# A nanobody against a mussel lectin domain, change by change

The target was a C-type lectin domain-containing protein from Mytilus: MRIQFVAALLCLVIFLHSEGKRQDNSHYKGKAKGPYKVRTKSHNELNGKEHNHDKCKSKGDPTKQCEAPCKTLSTTCPEGYSKLTNQSISPNCYLFEGNRTSDRPRWYAALARCISTPGAYLWIPETIEEADAIRDKFNIDGIDVHIGANNLIDSDTYVYAVTNDTFDWDNLPFGEQNGLLETLDGCMELEFNQNGIPNFVWDSDPCSSNEEAYICEFPIAQSS

The starting binder was a nanobody (VHH): QVQLVESGGGLVQAGGSLRLSCAASGFDISDNKAGWYRQAPGKQRELVAAINPSGRPKYADFVKGRFTISRGNAKNTVYLQMNSLSVEDTAVYYCATVLFDVGDFPLKTYWGQGTQVTVSS

Predicted structure:
């Protein structure tokens, strides 16, 4: 009963939040091994085509169904969100919370705060350029932030909550890992180490007790 | 009330075996992730083994095939069969599970009281 509740809650949150993803971003698994990794957007590919790049089509993840024109994305940032200075890195809007220790929630509360803005989600770091730009934008130094992946569904596998893509600890998008903590309830974080040394470190800590700052990400339409 | 009660610890000679049991009440163990942690004096608590609702187990690297986690659904109980024990396995062993509290989002880990395992050389 509890596991059904947990699975249903996680699926509901993911489903409600990834509604647009099902229509425009599904995508992963066909090549989870070897040379294939979770698709990472190139910032140079953001020139109008990559925004809904084939994640909506029926190719390896045809979900089928993600076909169409992306149309429900906003063209402006929600209140409290802002864009990066260099939008060729990412067109999206970002919000940072938890600079003060007293404002740092546990993972699920951070997720809930992000999705209280429809279309937003816990940040999915994709490139070092994005992470550097966020560090500079928010003056983050020596603070860890929650990111949008956990192992709550399957103890062996970390999964991004928004996309259901598997996180591969052996093929990090950038940075390094801090010795994966084996735990029943692992939630991922990205460490913004003091003075950038080491630069970015991926880590996991118990979802039920670990309190960190967080970043919300909001996708934005480049054109209609 | 959610409770986890461990039993089966004790003193055993190196090379010996023990079977730990964790009786769960207040929830259905077969619907939830459960596992065993251990804590040796002066060390941090570490995961030993986990079992997910489908029955798929996971083991820490130091287990090296010596331990087996299993579940008795009719008895609402999780087991840890420990074979080929060595003095490095001396620790307090804790049963744990992770549940959502109904009516809000916080995830919570529930712990048993622990059972002592002592391996003599």
């Amino acid at each position: 009963m509890r596991i059904q509740f947990v699975a249903a809650l996680l699926c509901l949150v993911i489903f409600l939040h990834s509604e647009g993803k099902r229509q425009d971003n599904s995508h992963y698994k066909g090549k989870a091994k070897g040379p294939y990794k979770v698709r990472t957007k190139s910032h140079n590919e953001l020139n109008g085509k990559e925004h809904n790049h084939d994640k909506c089509k029926s190719k390896g993840d045809p979900t089928k169904q993600c076909e169409a024109p992306c149309k429900t994305l906003s063209t402006t940032c929600p209140e409290g969100y802002s864009k990066l200075t260099n939008q060729s890195i990412s067109p999206n809007c970002y919000l940072f919370e938890g600079n003060r220790t007293s404002d740092r929630p546990r993972w699920y509360a951070a997720l809930a705060r992000c999705i209280s803005t429809p279309g937003a989600y816990l940040w999915i770091p994709e490139t070092i350029e994005e992470a550097d730009a966020i560090r500079d934008k928010f003056n983050i130094d020596g603070i860890d932030v929650h990111i949008g992946a956990n192992n709550l569904i399957d103890s062996d596998t970390y999964v991004y909550a928004v996309t259901n893509d598997t996180f591969d600890w052996d093929n990090l998008p950038f940075g390094e890992q801090n010795g994966l903590l084996e735990t029943l309830d692992g939630c991922m974080e990205l460490e913004f180490n003091q003075n950038g040394i080491p630069n970015f470190v991926w880590d996991s800590d118990p979802c039920s007790s670990n309190e960190e700052a967080y970043i919300c990400e909001f996708p934005i339409a480049q054109s209609s | 009330q959610v409770q986890l009660v461990e039993s089966g610890g004790g003193l055993v000679q190196a090379g010996g075996s023990l079977r730990l049991s964790c009786a769960a009440s207040g929830f259905d163990i077969s619907d939830n992730k459960a596992g065993w942690y251990r804590q040796a004096p002066g060390k941090q608590r570490e995961l030993v083994a986990a079992i997910n609702p489908s029955g798929r187990p996971k083991y820490a690297d130091f287990v090296k095939g010596r331990f087996t986690i299993s579940r008795g659904n009719a008895k609402n109980t999780v087991y840890l069969q420990m074979n080929s024990l060595s003095v490095e396995d001396t620790a307090v062993y804790y049963c744990a599970t992770v549940l959502f509290d109904v009516g809000d989002f916080p995830l919570k880990t529930y712990w048993g009281q622990g059972t002592q395992v002592t391996v003599s050389s």

Residues are numbered sequentially along each chain, not by an antibody scheme. All structures and binding outcomes here were predicted by a model, and none was measured in an assay.

The site centred on two target loops, N151 to D156 and E182 to D185, which met the nanobody's CDR1, CDR2 and framework. CDR3 also reached the target's helical residues V6, L9 and Y108. Each mutant was compared with the parent sequence, meaning the best design up to that point.

## CDR1 and the target's loops

The first change was K33->I. Binder K33 hydrogen-bonded to the backbone of target N151 and L184 and lay against S155 and L184. Predicted binding was weaker than for the parent sequence. The mutant could not be placed reliably, perhaps because isoleucine's side chain cannot donate those hydrogen bonds.

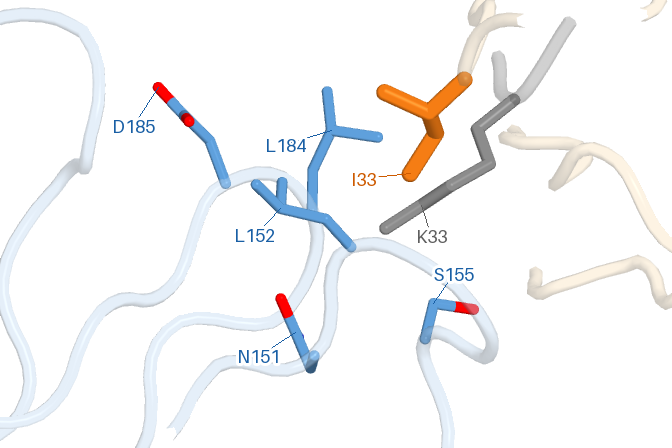
K33->I near target N151, S155 and L184, with the old side chain gray, the new one orange and target residues blue. These views use one predicted model apiece and draw its polar contacts as dashes; the text counts only contacts that most of the models share.

K33->E replaced the same backbone-binding lysine with an acid, and the prediction was a probable impairment. No dependable pose emerged. Glutamate is also a poor donor, and target acids such as D185 may have repelled it.

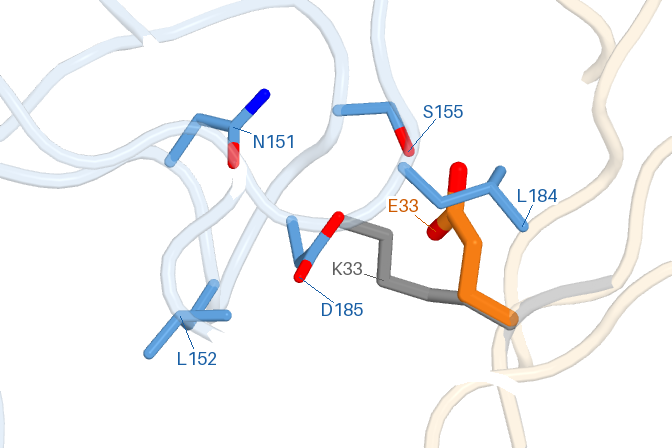
K33->E laid onto the parent's pose, near target N151, L184 and D185.

K33->D put a shorter acid between those two loops. It was predicted to reduce affinity sharply. With the pose again uncertain, no contacts could explain why aspartate fared worse than glutamate.

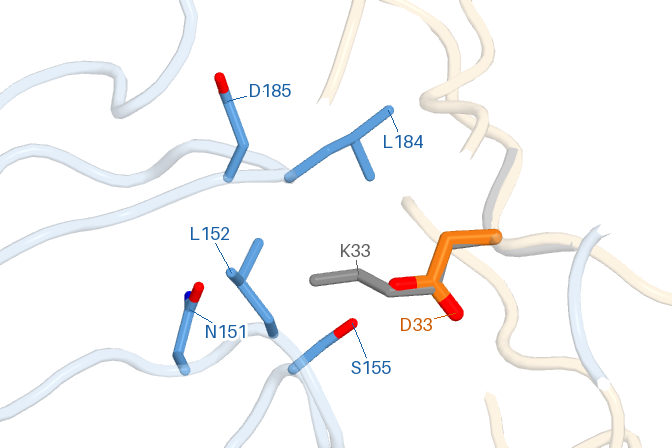
K33->D laid onto the parent's pose, near target N151, L184 and D185.

Next door, N32->E altered a residue that rested against target R2. The modelled binder became neither tighter nor weaker, and the parent sequence stayed. In a shifted pose, E32 met target G34, while CDR3 gained contacts with target A32, P35 and Y36 and lost ones with V6 and L9. These trades may have cancelled out.

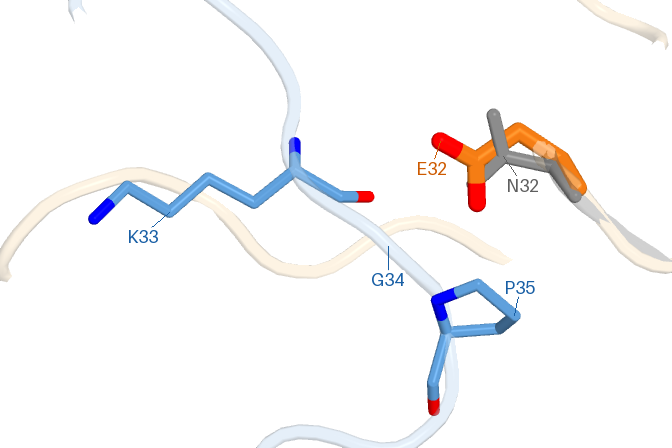
N32->E near target K33, G34 and P35, with the old binder laid onto the new pose.

## The nonpolar side chains of CDR3

L107->R put a charge where leucine had touched target L152. Computed binding fell far below that of the parent sequence. The mutant had no trustworthy pose, and arginine was probably too long and polar for this greasy spot.

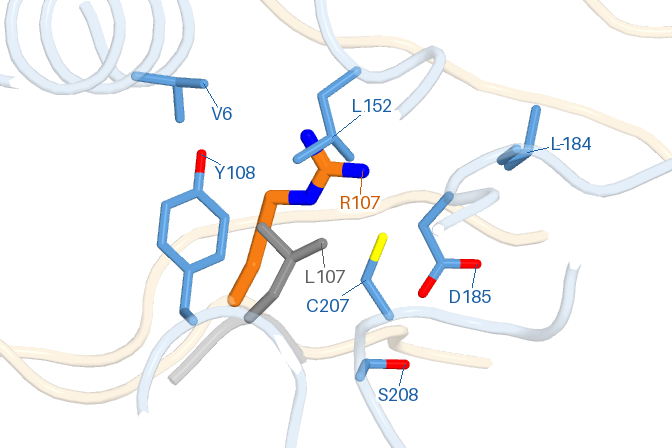
L107->R laid onto the parent's pose, near target Y108, L152 and L184.

F100->D removed a ring nestled against target F5, V6, L9 and Y108. The model pointed to a probable loss of affinity. It could not settle on a pose, plausibly because a small charged group covers a hydrophobic patch poorly.

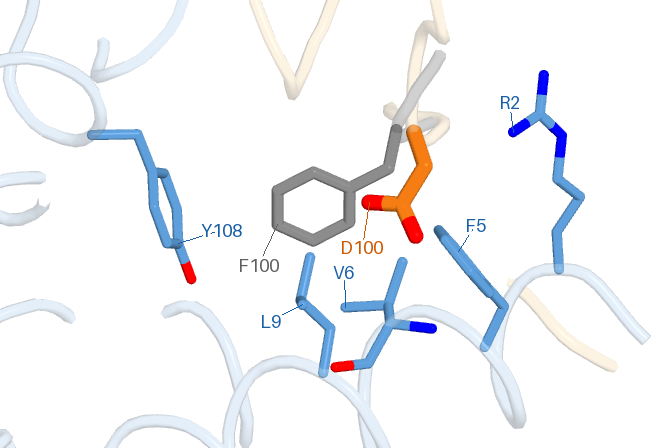
F100->D laid onto the parent's pose, near target F5, V6, L9 and Y108.

## CDR2 beside target D154

N52->G deleted a side chain that only grazed target D154. It was predicted to enhance affinity greatly, and this mutant became the parent sequence.

Glycine itself merely brushed target D154 and S155, but the binder shifted. Its K33 and P53 now lay against D154, and its S54 backbone formed a hydrogen bond to that residue. CDR3 gave up contacts with target V6 and L9 and a hydrogen bond to S208. The extra room or backbone freedom of glycine probably let its neighbours close in on the target loop.

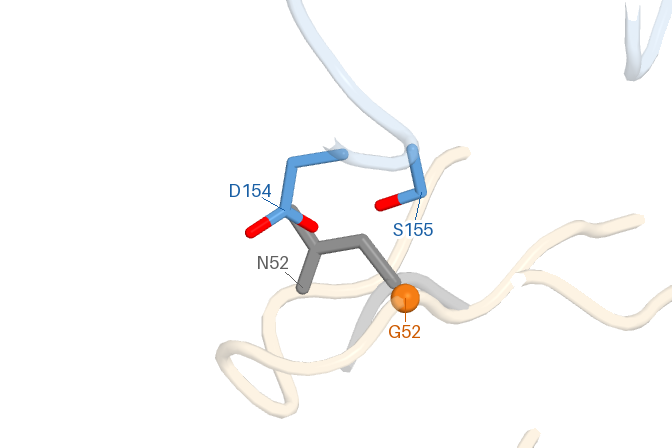
N52->G near target D154 and S155, with the old binder laid onto the new pose.

## Along CDR3

K108->D reversed the charge of a binder residue with no steady target contact. Predicted binding was essentially unchanged, and the change was not kept. The pose moved, but the aspartate only skimmed target S208, apparently finding no charged partner.

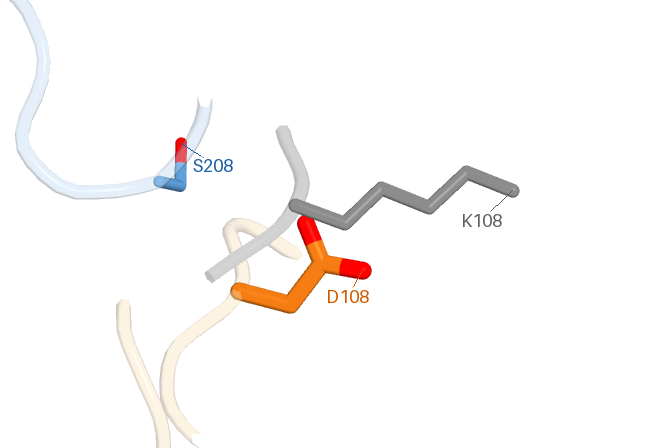
K108->D beside target S208.

V98->S replaced a valine that sat against target L184 and D185. Binding in the model seemed weaker than for the parent sequence. Serine hardly reached either residue, and binder L47 lost touch with L184 as the pose shifted. A small polar side chain likely left that target leucine poorly covered.

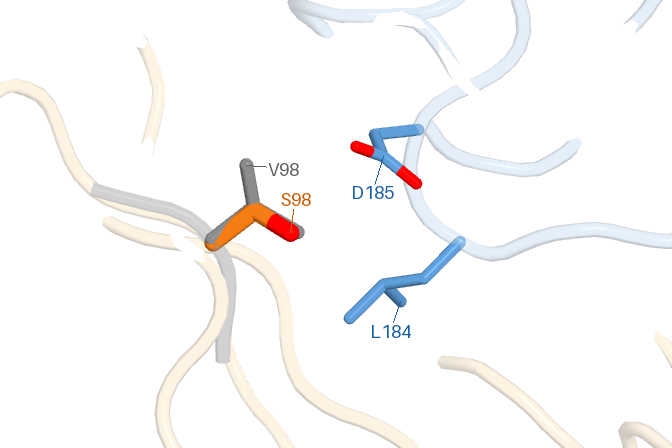
V98->S beside target L184 and D185.

P106->D swapped out a proline in faint contact with target Y108. The prediction was a probable improvement, and the change joined G52 in the parent sequence. In an adjusted pose, binder D106 formed a salt bridge with target R106. That charge pair is the likeliest explanation, though releasing proline's rigid backbone may also have mattered.

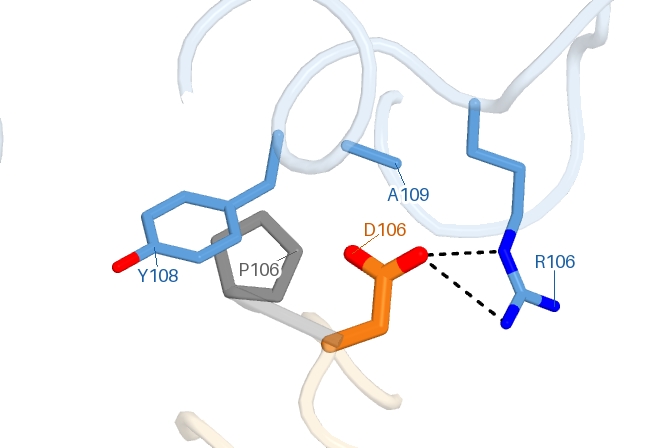
P106->D beside target R106, Y108 and A109.

## Between CDR1 and CDR3

In CDR1, G35->I added bulk where glycine had scarcely met target L184. It was predicted to reduce affinity severely. Isoleucine did press against L184, and in the shifted pose binder K33 and P53 gained contacts. However, framework Y37 lost its hydrogen bond to the L184 backbone, and framework L47 parted from target E182 and L184. The new side chain seems to have pushed this loop away from the framework.

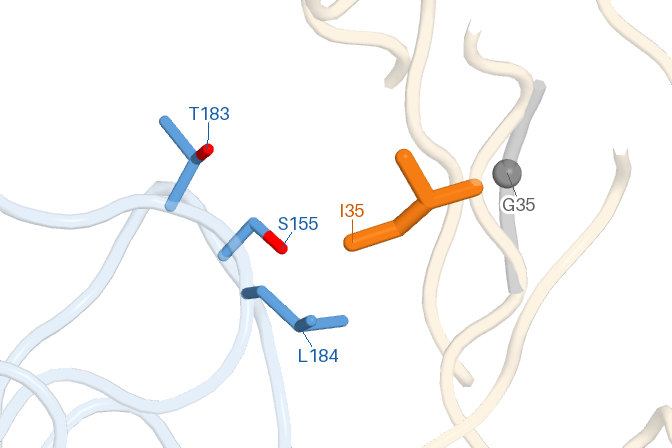
G35->I near target S155, T183 and L184, with the old binder laid onto the new pose.

K33->I was then tried in the current parent sequence, where the lysine hydrogen-bonded to target N151 and L184 and lay along L152 to S155. The modelled binder became weaker. This time there was a pose to inspect: isoleucine touched target L152, S155 and L184 but made no hydrogen bonds, suggesting that packing alone could not replace them.

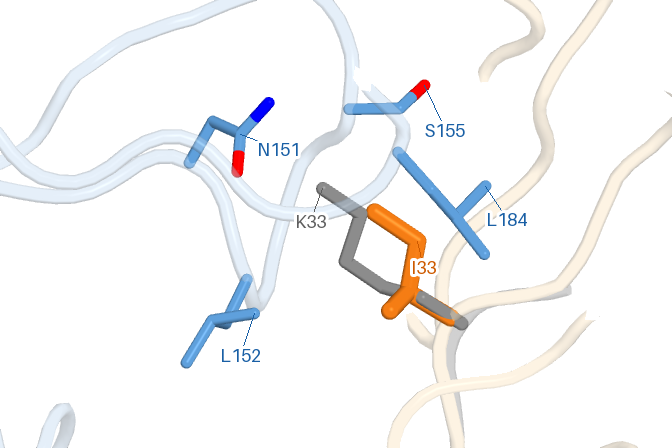
K33->I near target N151, L152, S155 and L184, with the old binder laid onto the new pose.

In CDR3, F105->I replaced a ring that by now only brushed target Y108. Predicted binding was level with the parent sequence, which was retained. Despite a shift in pose, isoleucine made the same glancing contact, so the ring had probably contributed little.

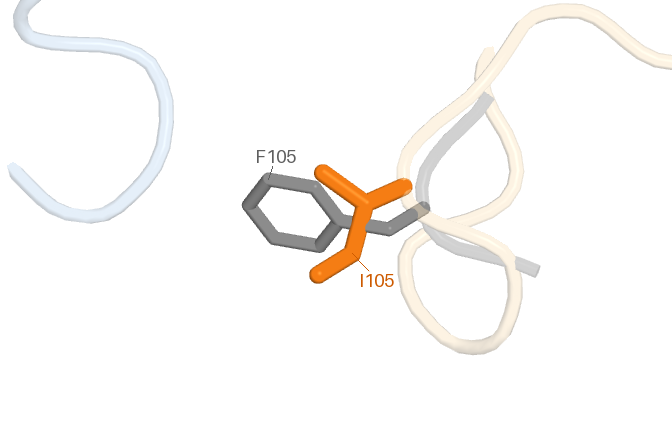
F105->I with the old binder laid onto the new pose and no target residue close enough to draw.

K33->W put a large ring in place of the lysine bridging target N151 and L184. The computed outcome was a major impairment. No reliable pose was found, and tryptophan was presumably too bulky and rigid to reproduce lysine's bonds.

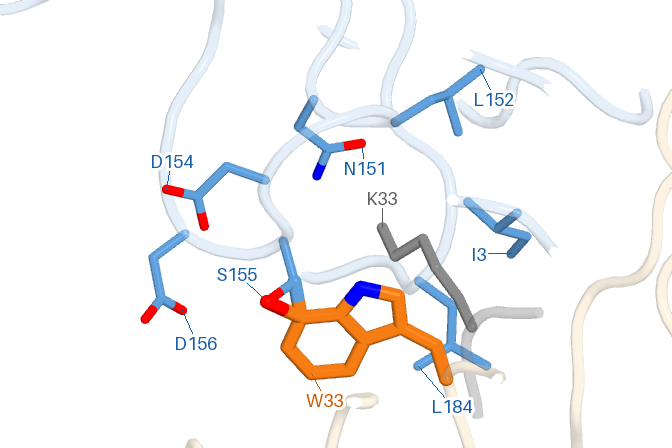
K33->W among target residues including N151, D154, S155 and L184.

K108->D was tested again, now alongside binder D106 and with the lysine lightly touching target S208. It was predicted to enhance affinity and was carried forward. The pose shifted, and binder D108 and D104 both formed salt bridges with target R106. The binder's L107 backbone also hydrogen-bonded to that arginine, while its P53 lost contact with target D154.

Only P106->D separated this background from the one in which K108->D made no difference. Binder D106 may have brought the loop close enough to the arginine for more acids to join in.

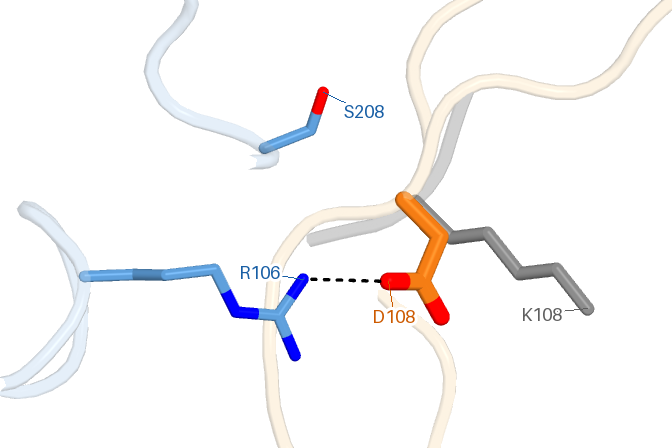
K108->D near target R106 and S208, with the old binder laid onto the new pose.

G35->S added a small side chain to the glycine that skirted target L184. The predicted binder became far weaker. Serine hardly touched L184, yet binder Y37 lost its hydrogen bond to target T183, and binder L47 lost contact with L184. As with isoleucine, there seemed to be no room for a side chain without disturbing the framework's hold.

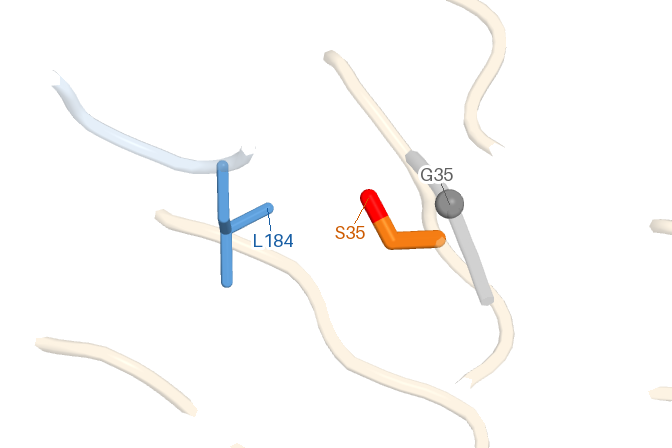
G35->S beside target L184.

## What this target wants from a binder

The best design carried N52->G, P106->D and K108->D: QVQLVESGGGLVQAGGSLRLSCAASGFDISDNKAGWYRQAPGKQRELVAAIGPSGRPKYADFVKGRFTISRGNAKNTVYLQMNSLSVEDTAVYYCATVLFDVGDFDLDTYWGQGTQVTVSS

It was predicted to bind far better than the start, and its interface was modelled with confidence.

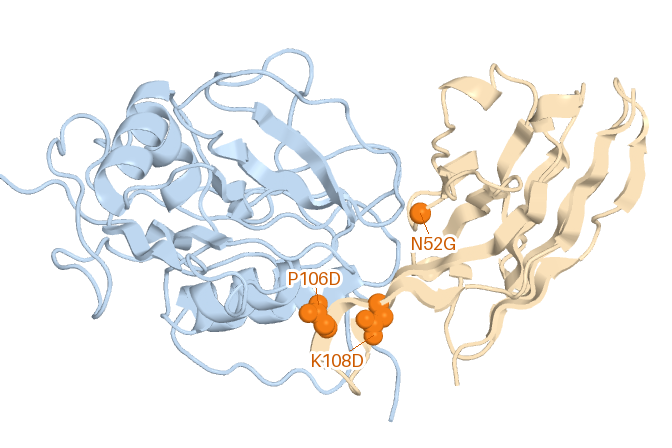
The final complex, with the target pale blue, the binder pale orange and side chains that differ from the start as orange spheres.

The predictions favored lysine at binder position 33, hydrogen-bonding to the backbone of both target loops. Isoleucine, tryptophan and both acids all fared worse. They also favored a close fit around target L184, supplied by binder Y37, L47 and V98, with glycine at 35 leaving space. Glycine at 52 was preferred to asparagine, apparently letting CDR2 approach target D154. Nearby, binder R56 and K58 paired with target D156 and E182, though neither was varied.

In CDR3, the predictions favored nonpolar F100 and L107 against the target's V6, L9, Y108 and L152, and acids at 106 and 108 that joined D104 around target R106. Binder positions 32 and 105 tolerated the changes tried. The changes to avoid, by these predictions, were replacing K33, adding a side chain at 35, and putting polar or charged residues at 98, 100 or 107.